The target is a DUF6673 domain-containing protein from Lachnospiraceae.

Target sequence: MSRWKFGKFEAEVDFTDADFMDALEEAQKELADRSMEIPKVGKKSDIIRAQVGCFAQFFDHIFGPGTSEKMYEGRASLELAIQSAESFSRFGEQEGRRMDDSYSKYYVNRNRQQRRSSPKGQSHNR

Starting minibinder: DRRRFFRRRSRFKRIFKRIRRQVKRFRRIFKDDDGGDDDDETRAKAEEEELEAELEEEEEEEKKKKDD

Predicted structure:
Amino acid sequence: MSRWKFGKFEAEVDFTDADFMDALEEAQKELADRSMEIPKVGKKSDIIRAQVGCFAQFFDHIFGPGTSEKMYEGRASLELAIQSAESFSRFGEQEGRRMDDSYSKYYVNRNRQQRRSSPKGQSHNR
Amino acid sequence: DRRRFFRRRSRFKRIFKRIRRQVKRFRRIFKDDDGGDDDDETRAKAEEEELEAELEEEEEEEKKKKDD
Repeated sequence: MSRWKFGKFEAEVDFTDADFMDALEEAQKELADRSMEIPKVGKKSDIIRAQVGCFAQFFDHIFGPGTSEKMYEGRASLELAIQSAESFSRFGEQEGRRMDDSYSKYYVNRNRQQRRSSPKGQSHNR
Repeated sequence: DRRRFFRRRSRFKRIFKRIRRQVKRFRRIFKDDDGGDDDDETRAKAEEEELEAELEEEEEEEKKKKDD
């Protein structure tokens, strides 16, 4: 379990918690669904507020009401919202890597990884 | 439990890849209003199905090797 922080918000996060992972997956699906409803034409400030709202609801779903207010401090800034999602994604990758490292100490996967990992599996930065 | 670990890892990777993809979609909408393509909704669903298929294929390949 590790601590994630963004803005004035901080929380202990456990990606091995089944209920948390269920909430996270559900929140991700809602983010995708809500983003489809955002108008593509109109006043840009309204579009930005809608986009920020999608992220705000995502984090409020995962961590509870009030989360996005602490994260964004009342601002409707798309760049800030994107930064928060990138921060959370980076945090999740780091935690996933730590879990992988702990697990690999229990099993030997020497030559297996070498044969599976053709260049395509290793060089996907898209 | 090796199987539980791999299922959790695959689910984990899938969720975060979708989050990153959603971020890129928001940047596209804000930066470029010239959506000359078909319905974005249909395109996004197709991209998601393709990603799911790729992840499932990777998971099945790893599972086969772990089972024996």

Nothing was measured in the lab: every structure and outcome here was computed by a predictive model.

## Candidate 1: F5Y and R27M

Swapping F5Y and R27M into the binder's first helix left predicted affinity about the same. The model could not place the binder reliably before or after, so neither the added hydroxyl nor the lost charge could be tied to a contact. The starting design remained the template.

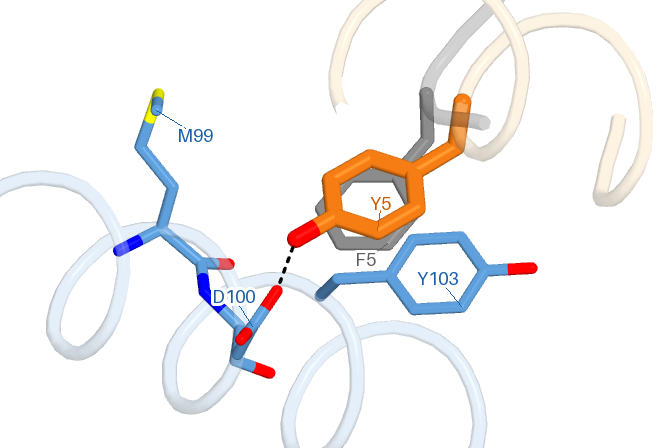
F5Y near the target's Met99, Asp100 and Tyr103, with the old side chain gray, the new one orange and target residues blue. These views use one predicted model apiece and draw its polar contacts as dashes; only those that persist from model to model count as bonds in the text.

## Candidate 2: R2I, F12Y and R25Q

R2I, F12Y and R25Q together made the binder neither more nor less likely to bind, by the model. They removed two positive charges from the first helix and gave an aromatic ring a hydroxyl, but the binder's position stayed uncertain. None was kept.

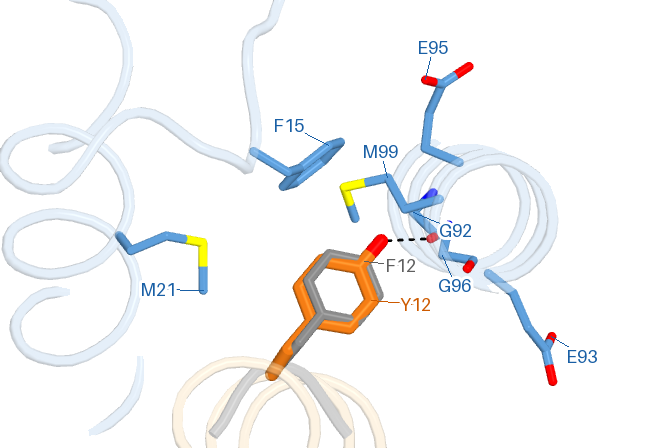
F12Y with target residues including Phe15, Met21, Gly96 and Met99.

## Candidate 3: K24R and E48P

With K24R and E48P, predicted binding was essentially unchanged. The first swap preserved a positive charge, and the second put proline, usually a helix breaker, in the second helix. There was still no dependable complex to interpret, and the template stood.

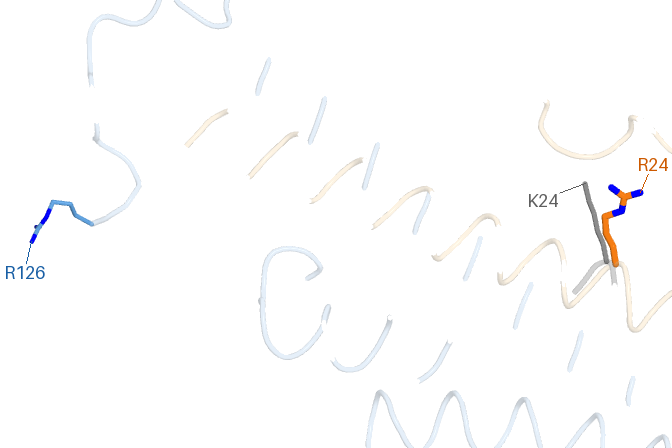
K24R shown with the target's Arg126.

## Candidate 4: F12R and D33L

The swaps F12R and D33L were predicted to boost binding greatly, and a well-defined complex appeared. The binder's Arg12 lay against the target's Phe15 and Gly96 and formed a salt bridge with Asp100. At the far end of the first helix, Leu33 rested on the target's Lys44 and Ile48, its backbone hydrogen bonding to that lysine.

Arginine offers a greasy stem and a charged tip, which plausibly suited a nonpolar patch bordered by an acid. Leucine could cover hydrocarbon that aspartate would match poorly. Both swaps went into the new template.

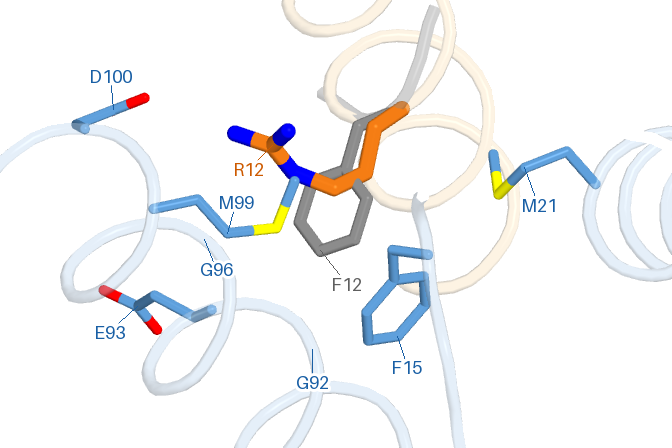
F12R among target residues including Phe15, Gly96, Met99 and Asp100.

## Candidate 5: F16L and L33D

Combining F16L with the reversion L33D lowered predicted affinity. The binder's Phe16 had nestled among the target's Phe15, Leu24, Phe88, Ser89 and Gly92, whereas the smaller leucine reached only Gly92 and Glu93. Asp33 formed a salt bridge with the target's Lys44 but gave up leucine's contact with Ile48.

Either loss of nonpolar contact could have been responsible. The complex stayed well defined, suggesting that Arg12 could anchor it without Leu33. Both swaps were dropped.

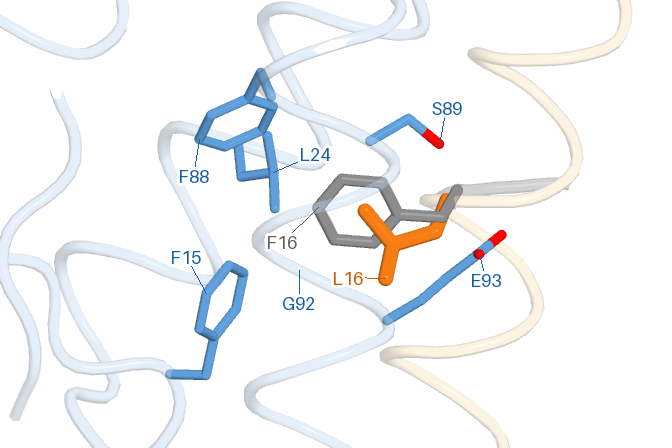
F16L with the target's Phe15, Leu24, Phe88, Ser89, Gly92 and Glu93.

## Candidate 6: F5I and I15T

The candidate carrying F5I and I15T was predicted to bind more weakly. At binder position 5, phenylalanine had lain against the target's Asp100 and Tyr103, and isoleucine shifted to Tyr103 and Tyr107. Thr15 kept Ile15's contacts with the target's Leu24 and Gln28 but lost Glu25. A smaller, more polar side chain probably covered that patch less well, though the missing ring at position 5 may also have mattered. The template was unchanged.

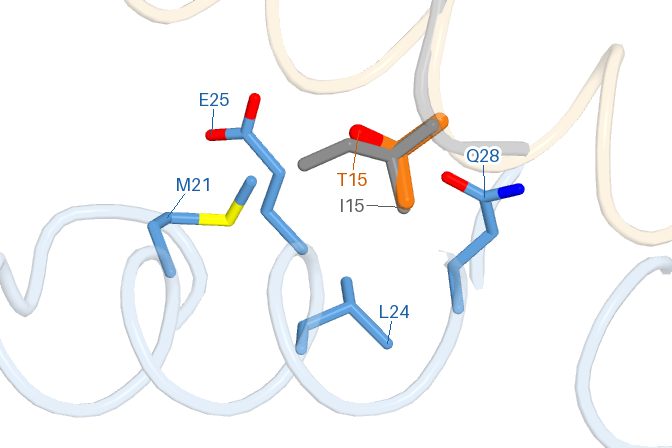
I15T beside the target's Met21, Leu24, Glu25 and Gln28.

## Candidate 7: D1S, I29H and E47K

D1S, I29H and E47K were together expected to help. The binder's Ile29 had only grazed the target's Gln51. Histidine hydrogen bonded to that residue and to the backbone of Pro39 and Lys40 in a target loop, also resting against Lys40. Nearby, the binder's Asp34 gained a salt bridge to the target's Lys44, although Arg27 lost one to Glu79.

Neither Ser1 nor Lys47 held a lasting contact with the target. Histidine's polar ring, suited to exposed backbone, was therefore the most visible explanation, but removing two acids may have contributed. All three swaps joined the template.

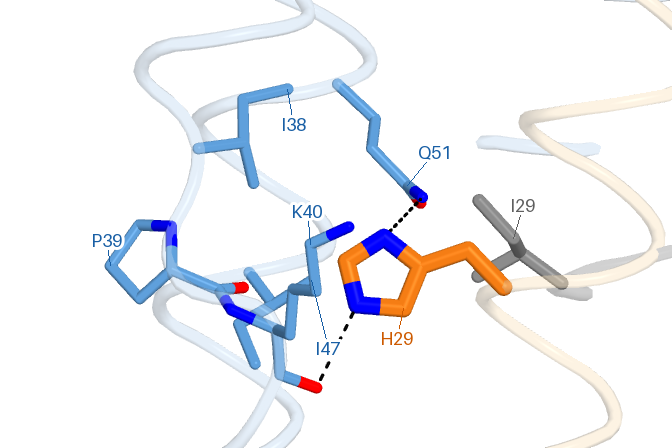
I29H with the target's Ile38, Pro39, Lys40, Ile47 and Gln51.

## Candidate 8: R14D and L33V

After R14D and L33V, the binder was far less likely to bind, by the model. The contacts explained little of this. Val33 touched the target's Lys44 and Ile47 just as leucine had, and Asp14 lost only arginine's faint contact with the target's Glu25. A negative charge near that glutamate may have been unfavorable, and valine supports helices less well than leucine. Neither swap was retained.

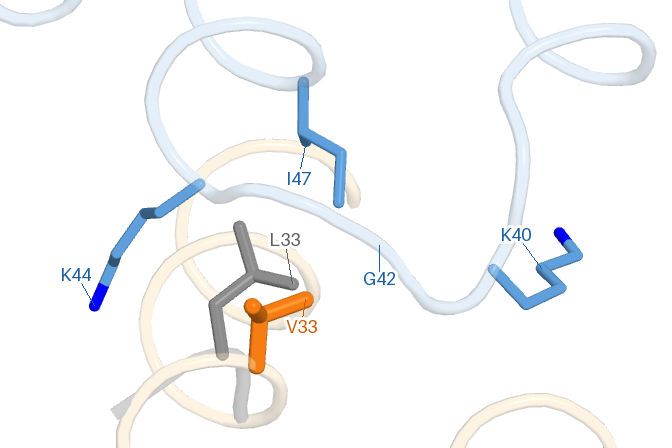
L33V near the target's Lys40, Gly42, Lys44 and Ile47.

## Candidate 9: R20Y and H29W

Introducing R20Y and H29W was predicted to diminish binding. The binder's Tyr20 made more contact than arginine had, leaning on the target's Ser89 and hydrogen bonding to Glu93. Trp29, however, merely lay against the target's Gln51, with all of histidine's hydrogen bonds gone. The binder's Phe26, Phe30 and Asp34 lost contacts too. The bulkier ring may have fitted poorly beside the loop, though it was not tested alone. The template stood.

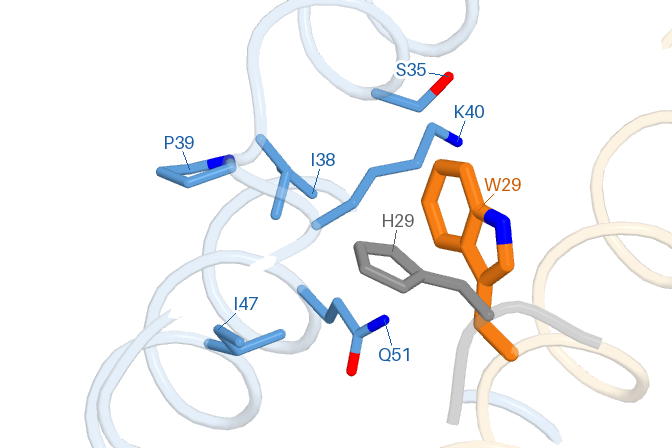
H29W with target residues including Pro39, Lys40 and Gln51.

## Candidate 10: F16G and R20Q

Predicted affinity was much lower with F16G and R20Q. Glycine emptied the site that the binder's Phe16 had filled, leaving only a glancing contact with the target's Ser89. Gln20 gained a hydrogen bond to that serine, but Arg12 lost its salt bridge to the target's Asp100. Removing a large nonpolar side chain while making the helix more flexible was the likelier cause. The candidate was set aside.

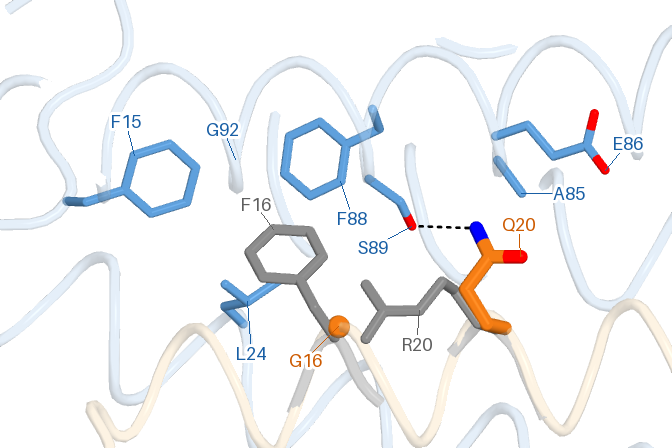
F16G and R20Q with target residues including Phe15, Leu24, Phe88, Ser89 and Gly92.

## Candidate 11: R12K and L33F

R12K with L33F was expected to hurt badly, and the model could no longer settle on a placement for the binder. Arg12 had engaged the target's Phe15 and Asp100, and Leu33 its Lys44 and Ile47. Lysine keeps the charge but lacks arginine's flat, hydrogen-bonding head, while phenylalanine may have been too bulky. Since the complex had survived L33D, suspicion fell more on the lysine, without proof. Both were discarded.

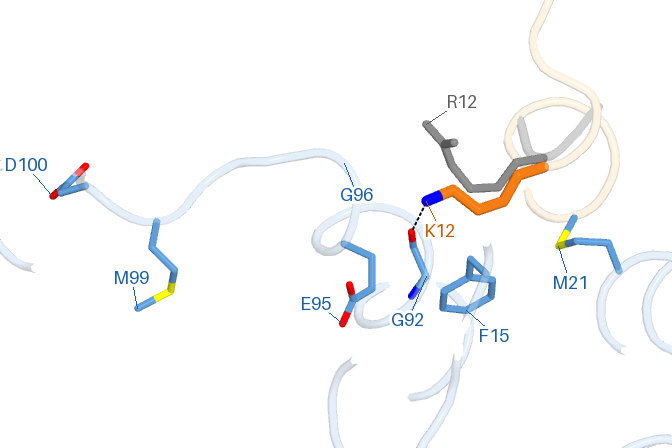
R12K among target residues including Phe15, Met99 and Asp100.

## Candidate 12: F5Y and F16L

Paired on the current template, F5Y and F16L were predicted to make the design bind more tightly. The binder's Tyr5 kept phenylalanine's contact with the target's Tyr103 and added hydrogen bonds to the Asp100 side chain and the backbone of Met99 and Asp100. Leu16 again touched only the target's Gly92 and Glu93, but the binder's Ile19 now reached Phe88, perhaps compensating. The binder's Phe6 and Arg12 picked up the target's Tyr103 and Met99, respectively.

Both swaps were carried forward. F5Y had shown no benefit in candidate 1, presumably because there was no settled interface for its hydroxyl to use. F16L may have been tolerated more than helpful, and its success here hinted that L33D had been the liability in candidate 5.

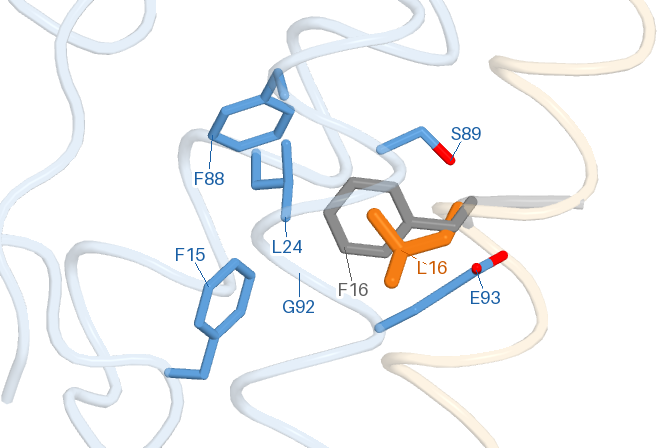
F16L beside the target's Phe15, Leu24, Phe88, Ser89, Gly92 and Glu93.

## Candidate 13: Q22I and R27A

The pair Q22I and R27A was predicted to diminish binding sharply. The binder's Ile22 touched the target's Leu31 and Ala32 but could not reproduce glutamine's hydrogen bond to Ser35. Arg27, which in this template bridged to the target's Glu79 and Glu86 while lying across Ile82, became an alanine that scarcely reached Ile82. Both swaps removed polar interactions, so either could have driven the loss. Neither was kept.

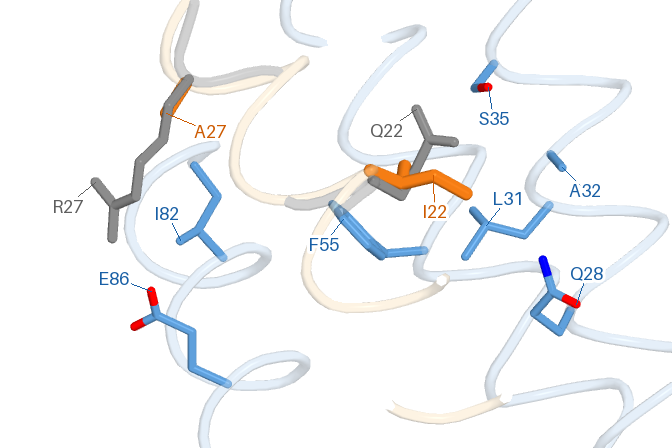
Q22I and R27A with target residues including Leu31, Ser35, Ile82 and Glu86.

## Candidate 14: R8H and F30D

With R8H and F30D, the design was less likely to bind, by the model. Binder position 8 had no persistent target contact in either form. Phe30 had covered the target's Ile48 and Leu78, whereas aspartate touched only Leu78. Replacing a ring with a charge on this hydrophobic patch was the more plausible cause. The template stayed as it was.

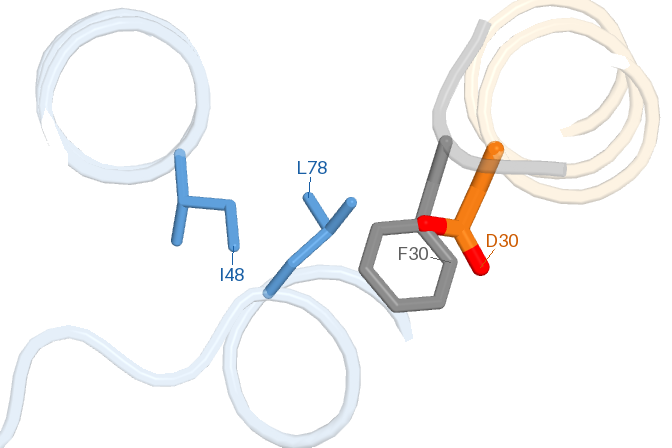
F30D beside the target's Ile48 and Leu78.

## Candidate 15: Y5K and R11L

Y5K and R11L gave a much lower predicted affinity. The binder's Lys5 made no lasting contact, forfeiting tyrosine's hydrogen bonds and its fit against the target's Tyr103. Leu11 touched the target's Met21 and Glu25 but lost arginine's salt bridges to Asp22 and Glu25. Both losses probably counted, and a positive charge at position 5 appeared to be no substitute for the ring, even near the target's Asp100. Both swaps were dropped.

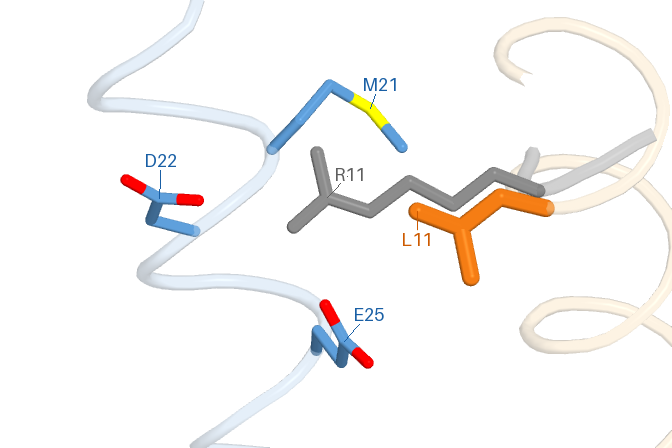
R11L with the target's Met21, Asp22 and Glu25.

## Candidate 16: R9P and R18H

The binder bearing R9P and R18H was predicted to bind far more weakly. His18 rested on the target's Gln28 as arginine had. Pro9 lost the salt bridge to the target's Asp100, and the binder's Tyr5, a turn away, lost its hydrogen bonds. Proline cannot donate a backbone hydrogen bond and may have distorted this end of the helix. The template was retained.

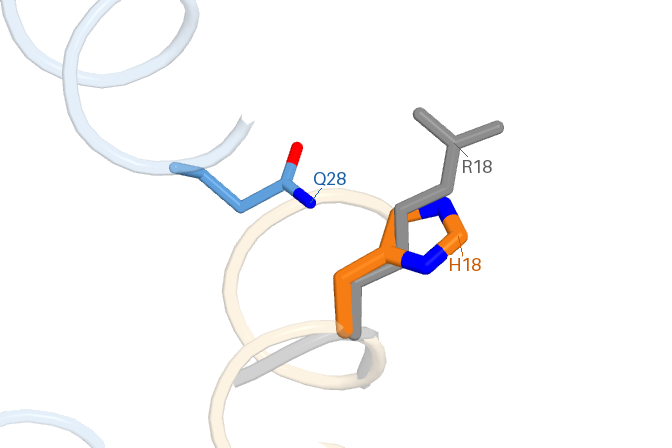
R18H next to the target's Gln28.

## Candidate 17: Y5F and F26G

Making Y5F and F26G was expected to hurt severely. The binder's Phe26 had filled a pocket lined by the target's Ser35, Ile38, Gln51, Cys54 and Phe55, which glycine left vacant. Phe5 stayed against the target's Asp100 and Tyr103 without tyrosine's hydrogen bonds. Because earlier templates had held a defined complex with Phe5, the emptied pocket probably accounted for more of the loss. Neither swap went forward.

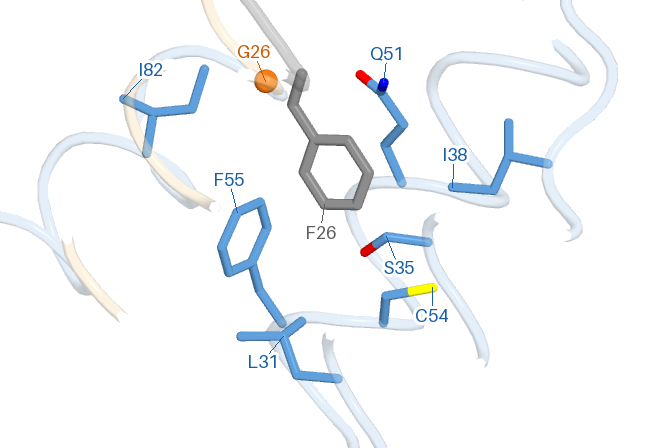
F26G with target residues including Ser35, Ile38, Gln51, Cys54 and Phe55.

## Candidate 18: R14A and R27V

R14A together with R27V left the design much less likely to bind, by the model. The binder's Val27 still touched the target's Ile82 but lost the salt bridges to Glu79 and Glu86, while Ala14 gave up only a marginal contact with the target's Glu25. As with R27A, nonpolar contact seemed unable to replace the charge. Yet both candidates that removed Arg14 had also fared very poorly, so it could not be dismissed. The template was left unchanged.

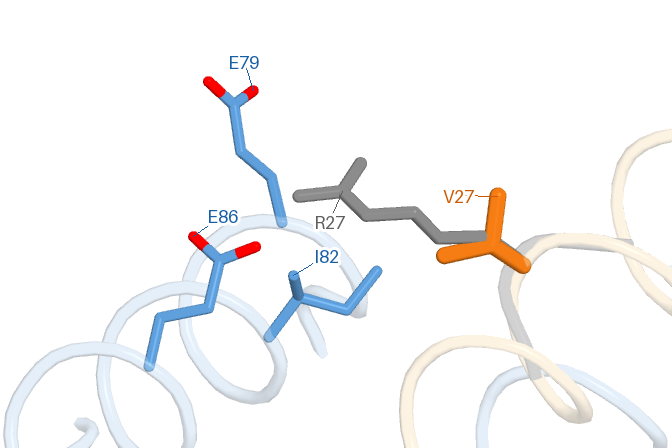
R27V with the target's Glu79, Ile82 and Glu86.

## The resulting design

Candidate 12 was the best design, carrying D1S, F5Y, F12R, F16L, I29H, D33L and E47K. It was far more likely to bind than the start, by the model, and its interface was confidently predicted.

Final sequence: SRRRYFRRRSRRKRILKRIRRQVKRFRRHFKDLDGGDDDDETRAKAKEEELEAELEEEEEEEKKKKDD

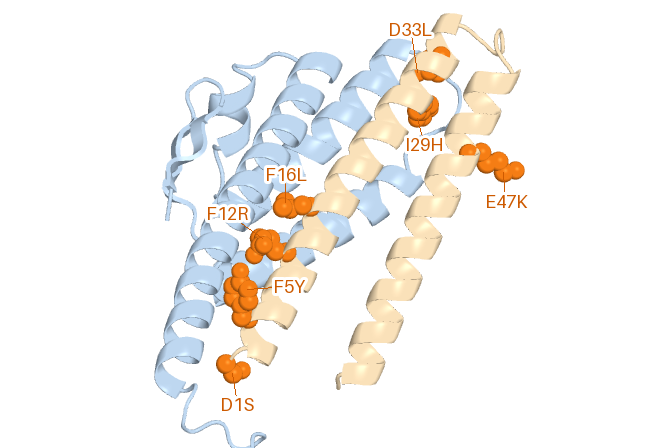
The whole final complex, with the target pale blue, the binder pale orange and side chains that differ from the start as orange spheres.

## What the target favored

The predictions favored one long helix with a nonpolar stripe flanked by arginines, though swaps were always grouped and single assignments remain inferences. Near its start, they favored tyrosine at binder position 5 against the target's Met99, Asp100 and Tyr103, with Arg9 and especially Arg12 pairing with Asp100. The binder's Arg11 suited the target's Asp22 and Glu25, and its Arg27 suited Glu79 and Glu86.

Along the stripe, the model preferred binder isoleucine at 15, leucine or phenylalanine at 16, phenylalanine at 26 in the pocket by the target's Phe55, phenylalanine at 30 over its Ile48 and Leu78, and leucine at 33. The binder's Ile19 and Val23 filled the stretch between but were never varied. Polar side chains suited binder position 22, where glutamine met the target's Ser35, and 29, where histidine met its loop backbone and Gln51.

The predictions argued against glycine at the binder's nonpolar anchors, proline in the contacting helix, aspartate on hydrophobic patches, tryptophan at 29 and removing arginines that face the target's acids. Even lysine at 12 looked risky.